Q: The target is a toxin from Phaeobacter.

Its sequence: MGQPDPLSLYLTPKAQSDLEEVWLYSVRTWGREQADLYLDTLEQVFETLCYLPELAREYTEISPAVRMHQTGQHVVIYQAQADHLAVIRILGVRQNWRGVIRALDA

The starting nanobody, numbered sequentially along the chain: EVQLQASGGGFVQPGGSLRLSCAASGYTFRLYSMGWFRQAPGKEREFVSAIDRTRGGDTYYADSVKGRFTISRDNSKNTVYLQMNSLRAEDTATYYCAPIFIRNGVVLVVGFDYWGQGTQVTVSS

Folding the sequences together gives this model.
Amino acid sequence: MGQPDPLSLYLTPKAQSDLEEVWLYSVRTWGREQADLYLDTLEQVFETLCYLPELAREYTEISPAVRMHQTGQHVVIYQAQADHLAVIRILGVRQNWRGVIRALDA
Amino acid sequence: EVQLQASGGGFVQPGGSLRLSCAASGYTFRLYSMGWFRQAPGKEREFVSAIDRTRGGDTYYADSVKGRFTISRDNSKNTVYLQMNSLRAEDTATYYCAPIFIRNGVVLVVGFDYWGQGTQVTVSS
């Protein structure tokens, strides 16, 4: 036992849509091989966050609070729950993700 | 709504074979790797096998099932399969499927609430 067990991963329905949109955009822009490689990097981020759920600080200006981890061209918006990591959204760094985060509070 | 329907279990004698199926719906199947897990009474759920979403569908197996079980998938049918040969009493369990992410042999289960009821495999003489 040299390492704690990772949290399980849950992607919200909106995060599932975001992931599909990321892949589709990547396919159109760089082709399928590069899109699959980029998805591999997002999977690595999800694994890292499941092992280290408090890697990013909480953004407490909304309720419930979220954590935000930037990787490459995207920000992974997530919450660390007792038994799972909930990925709320996967948004482009150039999007108005701050406006989207505030809408989650509504 | 994500649904995972495992089927194909049953009663079989040692040395026998079964083929399990898991039909998935409510999400974009091709974007996720798929895993089989099993749970015997009084034991924790354990990993059995996984198949990667890309790159020829690389496969992974727990040591206890290597050489006896074969995982496969059909993206056109949103289905993952587990061919189980040379079954032993120790393989008796409820078998579950789940979407996963897998990196460097590390399996990360996606959506615990999606386990479904599973399918019972009983190996007994």
């Amino acid at each position: 036992m040299g390492q704690p067990d990772p949290l399980s991963l849950y992607l919200t329905p909106k995060a599932q849509s975001d992931l599909e949109e990321v892949w589709l955009y990547s396919v159109r822009t760089w082709g399928r091989e590069q899109a699959d490689l980029y998805l591999d990097t997002l999977e690595q981020v999800f694994e890292t966050l499941c092992y280290l759920p408090e890697l990013a600080r909480e953004y407490t200006e909304i309720s419930p609070a979220v954590r935000m981890h930037q990787t490459g061209q995207h920000v992974v918006i997530y919450q660390a729950q007792a038994d799972h990591l909930a990925v709320i959204r996967i948004l482009g760094v150039r999007q108005n993700w701050r406006g989207v985060i505030r809408a989650l509070d509504a | 709504e994500v649904q995972l329907q495992a089927s194909g279990g049953g009663f079989v004698q040692p040395g026998g074979s079964l083929r399990l199926s898991c039909a998935a719906s409510g999400y974009t199947f091709r974007l996720y790797s798929m895993g089989w897990f099993r749970q015997a009474p009084g034991k924790e759920r354990e990993f059995v096998s996984a198949i990667d979403r890309t790159r020829g569908g690389d496969t992974y197996y727990a040591d206890s099932v290597k050489g006896r079980f074969t995982i496969s998938r059909d993206n056109s049918k949103n289905t993952v399969y587990l061919q189980m040969n040379s079954l032993r009493a120790e393989d008796t369990a409820t078998y579950y499927c789940a979407p996963i992410f897998i990196r460097n042999g590390v399996v990360l289960v996606v959506g615990f609430d999606y386990w479904g009821q599973g399918t019972q495999v009983t190996v007994s003489s």

A: Every structure and outcome here is a computed prediction, and none comes from a binding measurement.

Q: The first round is Tyr27Asn + Phe101Tyr. In the binder's CDR1, Tyr27 grazes target Gln16, while in CDR3, Phe101 rests against target Leu9, Glu43 and Phe46. What happens?

A: The pair is expected to hurt, so the starting design remains the incumbent. The variant cannot be placed reliably on the target, leaving no contacts to show which change matters.

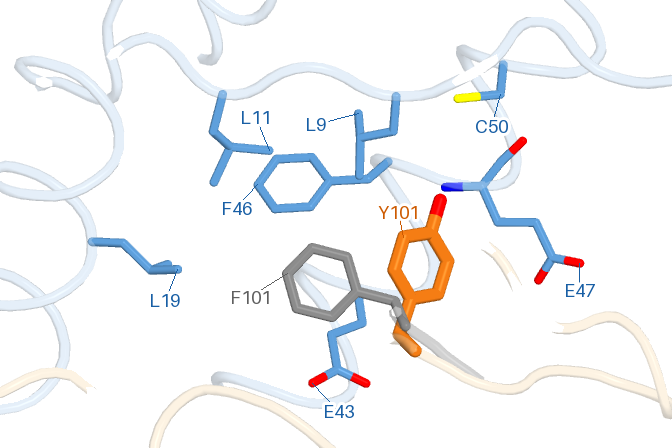
Phe101Tyr near target Leu9, Glu43 and Phe46, with the old side chain gray, the new one orange and target residues blue. In every panel, a dashed line is a polar contact in that particular model; the description keeps to bonds found in a majority of the models.

Q: What about Asn104Ser + Val109Gly in CDR3? Asn104 brushes target Gln44, and Val109 makes a backbone hydrogen bond with target Leu9.

A: This is predicted to improve binding and becomes the incumbent. Ser104 has no stable contact, and Gly109 only grazes Leu9. The binder shifts: its Leu108 takes over the backbone bond, Phe101 reaches target Leu19, and Arg103 forms a salt bridge with target Glu47, though some packing on target Glu47, Cys50 and Tyr51 goes. Glycine's flexibility may let the loop resettle, but neither change is isolated.

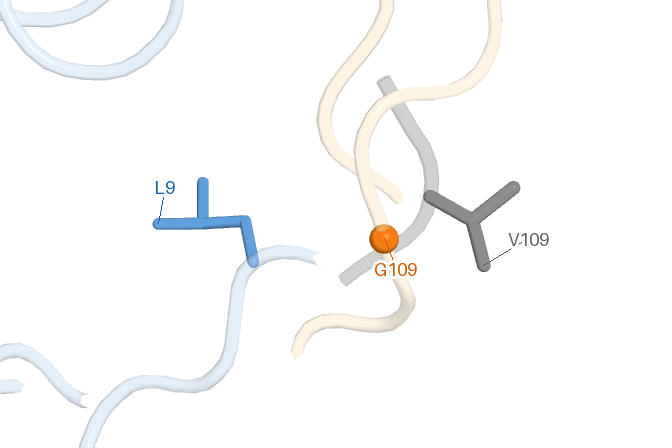
Val109Gly beside target Leu9.

Q: Leu31 in CDR1 now lies against target Glu20, Trp23 and Leu39. How does Leu31Ile fare?

A: It is a better predicted binder and is carried forward. Ile31 keeps those contacts and adds target Leu19. The two side chains are equal in size, so branching nearer the backbone probably fits this largely hydrophobic helical surface better.

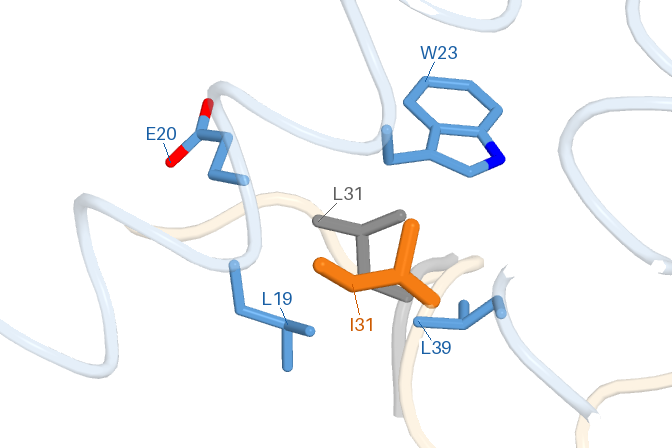
Leu31Ile among target Leu19, Glu20, Trp23 and Leu39.

Q: Nearby, binder Thr28 leans on target Glu20. What does Thr28Ile do?

A: It is predicted to be neutral, so Thr28 stays. Ile28 touches target Glu20, Trp23 and Leu24, and its backbone hydrogen-bonds to Glu20. The contacts don't explain why this brings no gain.

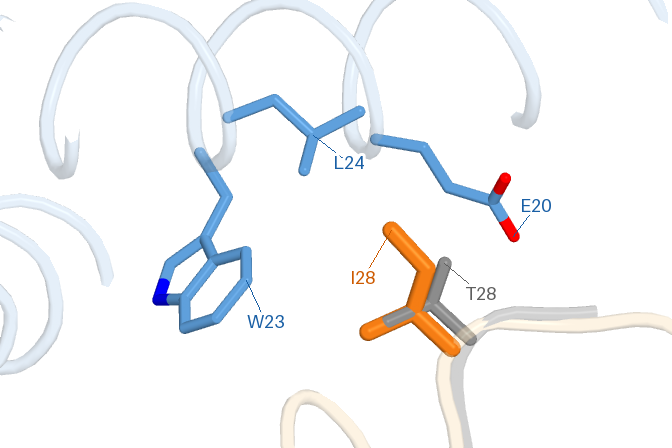
Thr28Ile with target Glu20, Trp23 and Leu24.

Q: And Arg30Lys + Ile31Leu? Arg30 in CDR1 meets target Trp23 and the like-charged Arg32, and forms a salt bridge with target Asp36. Ile31 touches target Leu19, Glu20, Trp23 and Leu39.

A: Together they are predicted to impair binding severely. Lys30 keeps only Trp23, Leu31 only Glu20 and Trp23, and binder Phe101 loses target Leu19 and Phe46. Undoing the isoleucine likely costs something, and the missing salt bridge may add to that.

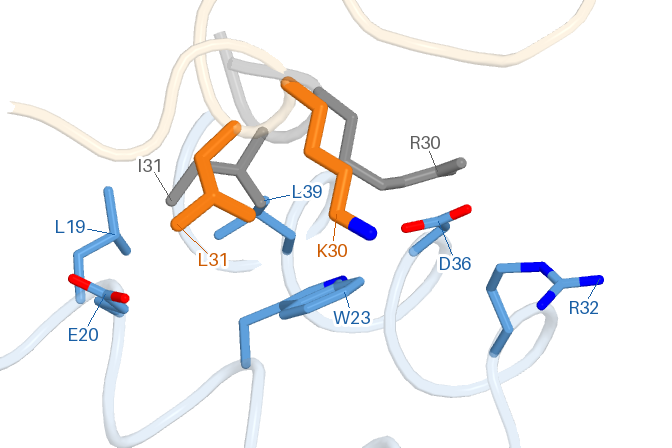
Arg30Lys + Ile31Leu with target Leu19, Trp23, Arg32 and Asp36.

Q: Binder Phe101 sits among target Leu9, Leu11, Leu19 and Phe46. What comes of Phe101Leu?

A: A much poorer predicted binder. Leu101 reaches only target Leu9 and Glu43. Binder Leu108 also stops packing against Leu9, and Gly111 loses its hydrogen bond to target Gln16. Leucine is hydrophobic too, but apparently cannot span this patch as the ring does.

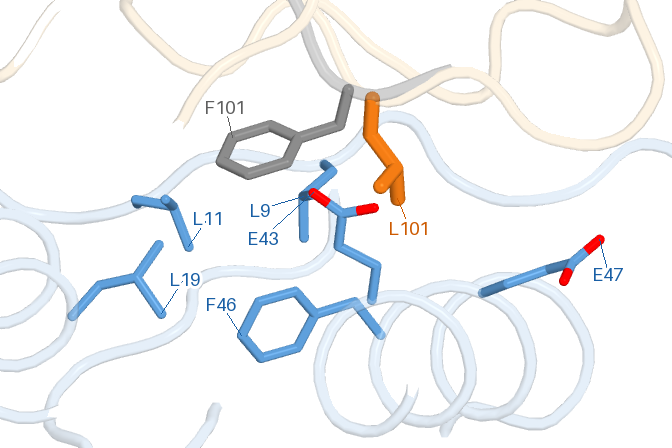
Phe101Leu amid target Leu9, Leu11, Leu19 and Phe46.

Q: How about Tyr32Ala + Gly111Val? Tyr32 in CDR1 skims target Gln16 and Leu19, and Gly111 in CDR3 bonds to Gln16 through its backbone.

A: That is expected to hurt greatly. No dependable binding arrangement emerges, and the effect of removing a ring cannot be separated from that of adding bulk at the glycine.

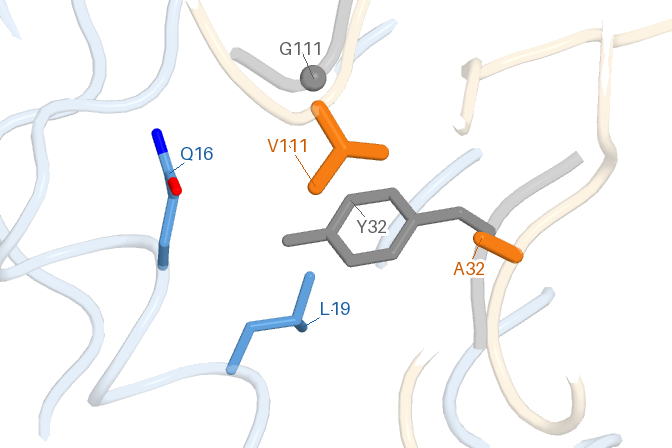
Tyr32Ala + Gly111Val with target Gln16 and Leu19.

Q: Next is Arg53Asn + Arg103Met. Arg53 in CDR2 pairs its charge with target Asp40 and Glu43, hydrogen-bonds to the backbone of Asp36 and rests on Leu39. Arg103 in CDR3 runs along target Glu43, Gln44 and Glu47, with a salt bridge to Glu47. What is the outcome?

A: Binding is predicted to be heavily impaired, and the variant finds no convincing position on the target. Both replacements are uncharged, so lost attraction to these acidic residues is a likely cause, though each change's share is unknown.

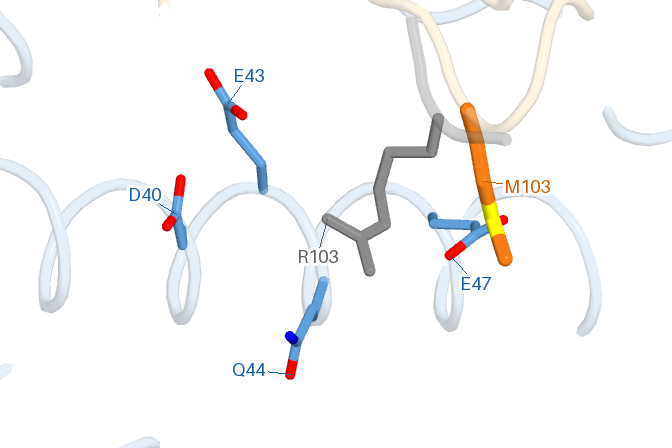
Arg103Met laid onto the earlier design's pose, with target Asp40, Glu43, Gln44 and Glu47.

Q: What does Tyr32Gln do alone, given binder Tyr32's light contact with target Gln16 and Leu19?

A: It is predicted to be strongly deleterious. The binder's position becomes uncertain, which suggests tyrosine supplies something a flexible polar side chain cannot.

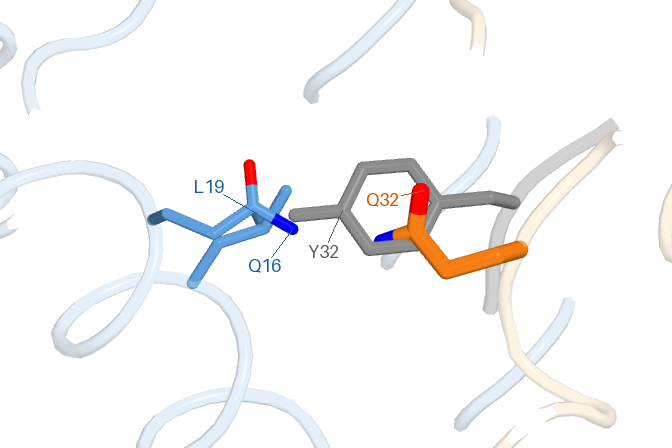
Tyr32Gln near target Gln16 and Leu19.

Q: And Tyr32Leu, putting a hydrophobic side chain by the same target residues?

A: Predicted binding is sharply impaired. Leu32 makes no lasting contact. Binder Tyr27 gains target Leu24, but binder Phe101, Leu108 and Phe112 lose packing on target Leu19, Leu9 and Gln16, respectively. The tyrosine may therefore support the shape of the binding loops, despite touching the target so little.

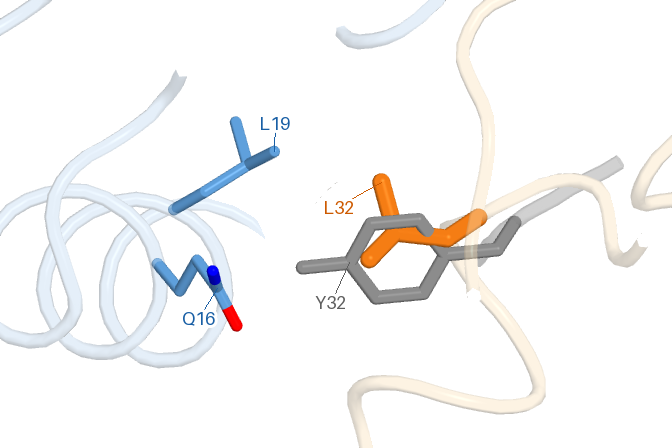
Tyr32Leu near target Gln16 and Leu19.

Q: Binder Gly109 only brushes target Leu9. What follows from Gly109Phe?

A: It is expected to hurt considerably. The ring makes just glancing contact with target Leu9 and Tyr10, and binder Leu108 loses its backbone bond to Leu9. A side chain here may disturb how the loop lies along the target strand.

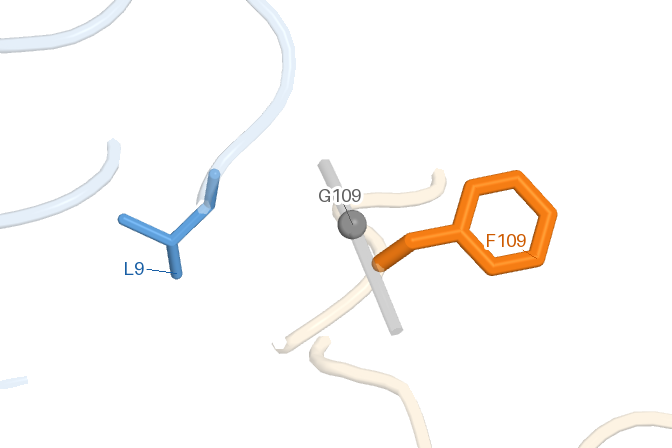
Gly109Phe beside target Leu9.

Q: What of Val110Ile + Gly111Ser in CDR3? Val110 grazes target Leu9, and Gly111 has its backbone bond to target Gln16.

A: The result is a poorer predicted binder. Both contacts survive, and binder Leu108 even gains a backbone hydrogen bond to target Ser8, so the contacts leave this loss unexplained.

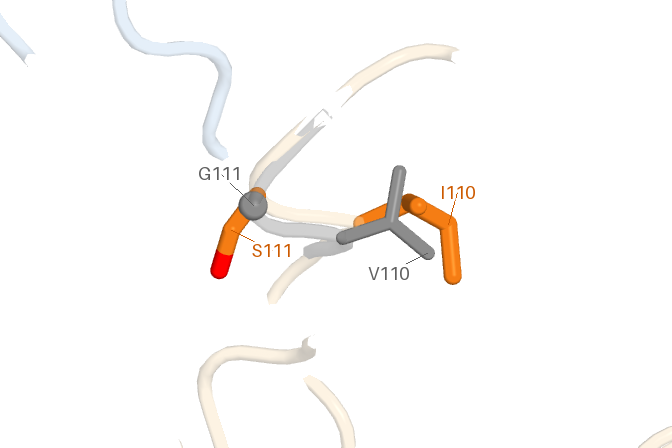
Val110Ile + Gly111Ser, with no target residue near enough to draw.

Q: How does Gly109Tyr fare, replacing the glycine that skims target Leu9?

A: It is predicted to impair binding. Tyr109 lies against target Leu9, Tyr10 and Leu11 and hydrogen-bonds to Gln16. However, binder Leu108 loses its packing on Leu9, and Gly111 its bond to Gln16. The new contacts seem not to repay those they displace.

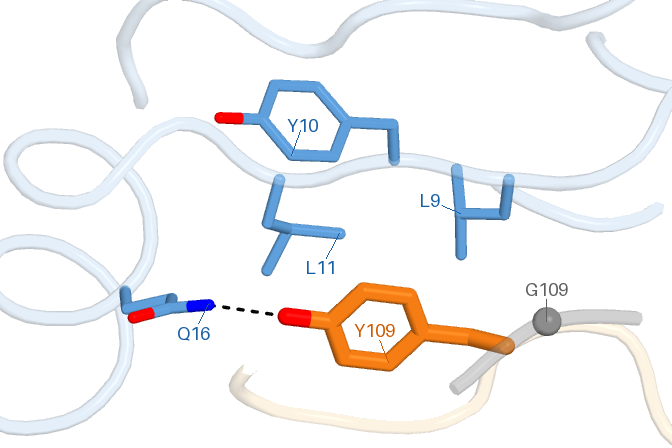
Gly109Tyr with target Leu9, Tyr10, Leu11 and Gln16.

Q: Binder Thr28 touches target Glu20, and Phe112 in CDR3 rests on target Gln16. What about Thr28Arg + Phe112Thr?

A: This round is predicted to be highly deleterious. Arg28 meets target Glu20 and Leu24 without a salt bridge, and binder Tyr32 gains a hydrogen bond to Glu20. Thr112 holds no contact, and binder Phe101 loses target Phe46. Looser CDR3 packing could be responsible, though either change might cause it.

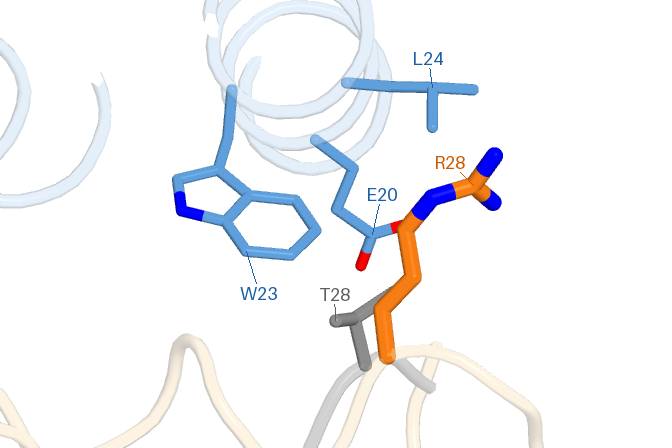
Thr28Arg with target Glu20, Trp23 and Leu24.

Q: Arg53 in CDR2 forms salt bridges with target Asp40 and Glu43, bonds to the backbone of Asp36 and touches Leu39. What does Arg53Tyr give?

A: A far poorer predicted binder, with no trustworthy placement on the target. Tyrosine lacks the positive charge that probably anchors the binder to this acidic helix.

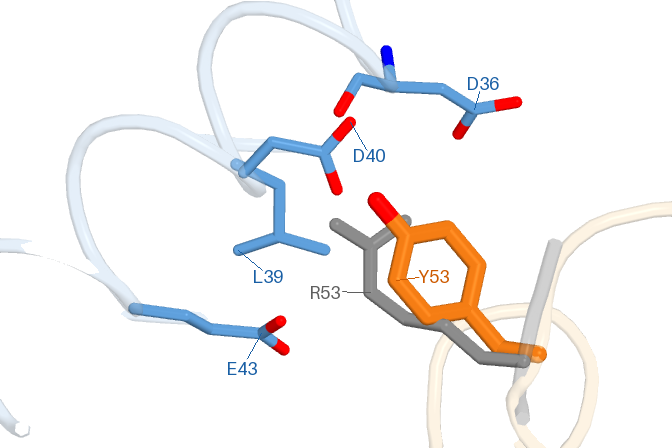
Arg53Tyr laid onto the earlier design's pose, with target Asp36, Leu39, Asp40 and Glu43.

Q: And Ile100Val + Gly109Glu in CDR3? Ile100 has no regular target contact, and Gly109 grazes target Leu9.

A: The pair is expected to hurt badly. Val100 still makes no stable contact, and Glu109 merely brushes Leu9. The backbone bond with Leu9 passes from binder Leu108 to Gly111, while Phe101 loses target Leu11 and Leu19. The loop appears to slip, though neither change can be blamed alone.

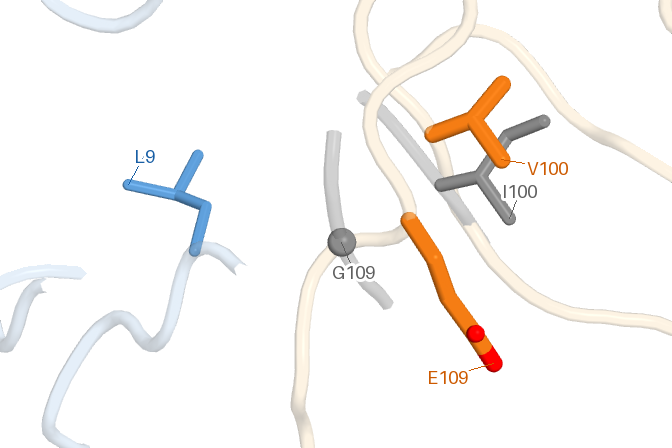
Ile100Val + Gly109Glu with target Leu9.

Q: What about Arg103Phe + Gly109Asp? Binder Arg103 lies along target Glu43, Gln44 and Glu47, pairing charges with the last, and Gly109 skims target Leu9.

A: They are predicted to impair binding greatly. Phe103 touches target Leu9, Glu43, Phe46 and Glu47 but cannot form the salt bridge. Binder Leu108 loses both its bond and its packing with Leu9, and Phe101 loses target Leu19. Lost charge pairing and a disturbed loop may both contribute.

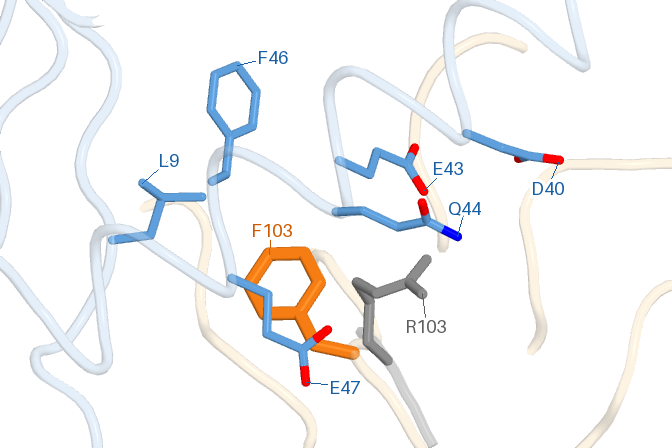
Arg103Phe with target Leu9, Glu43, Gln44, Phe46 and Glu47.

Q: How does Ile31Asp + Gly109Thr do? Binder Ile31 nestles among target Leu19, Glu20, Trp23 and Leu39, while Gly109 brushes target Leu9.

A: It is predicted to be severely deleterious, and no reliable complex emerges. Aspartate plausibly suits neither the hydrophobic patch nor the negative Glu20, but the threonine may share the blame.

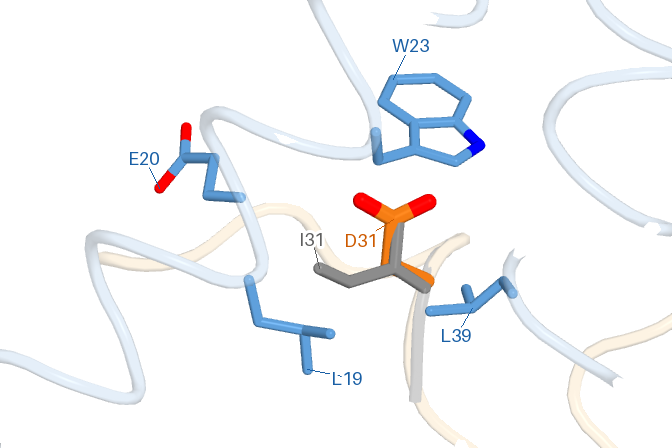
Ile31Asp laid onto the earlier design's pose, with target Leu19, Glu20, Trp23 and Leu39.

Q: Which design is best overall?

A: The one carrying Leu31Ile + Asn104Ser + Val109Gly. It is a far better predicted binder than the start, with moderate confidence in its modelled interface.

Its sequence: EVQLQASGGGFVQPGGSLRLSCAASGYTFRIYSMGWFRQAPGKEREFVSAIDRTRGGDTYYADSVKGRFTISRDNSKNTVYLQMNSLRAEDTATYYCAPIFIRSGVVLGVGFDYWGQGTQVTVSS

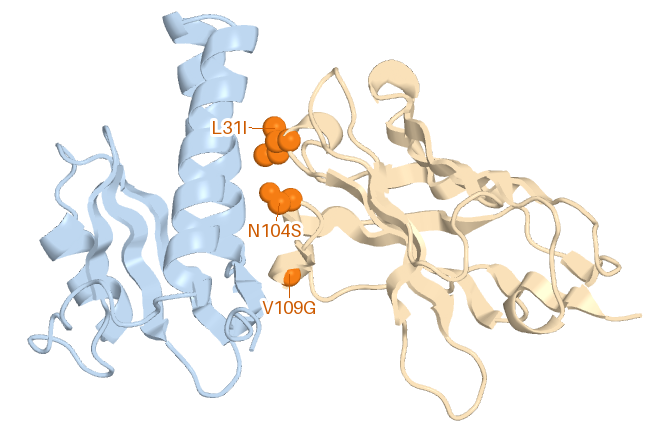
The whole final complex, with the target pale blue, the binder pale orange and side chains that differ from the start as orange spheres.

Q: What does this target want from a binder?

A: The predictions favor closely fitted hydrophobic side chains: Ile31 against target Leu19, Trp23 and Leu39, and Phe101 across target Leu9, Leu11, Leu19 and Phe46. They favor arginines at binder positions 30, 53 and 103, facing target Asp36, Asp40, Glu43 and Glu47, although only Arg53 is changed in isolation. They also favor keeping binder Tyr32, Gly109 and Gly111, along with the backbone bonds from Leu108 to target Leu9 and from Gly111 to target Gln16.

They argue against leucine at 31 or 101, removing the positive charges, or adding a side chain at 109. A residue with little target contact may still be hard to replace, and extra contacts alone need not improve predicted binding.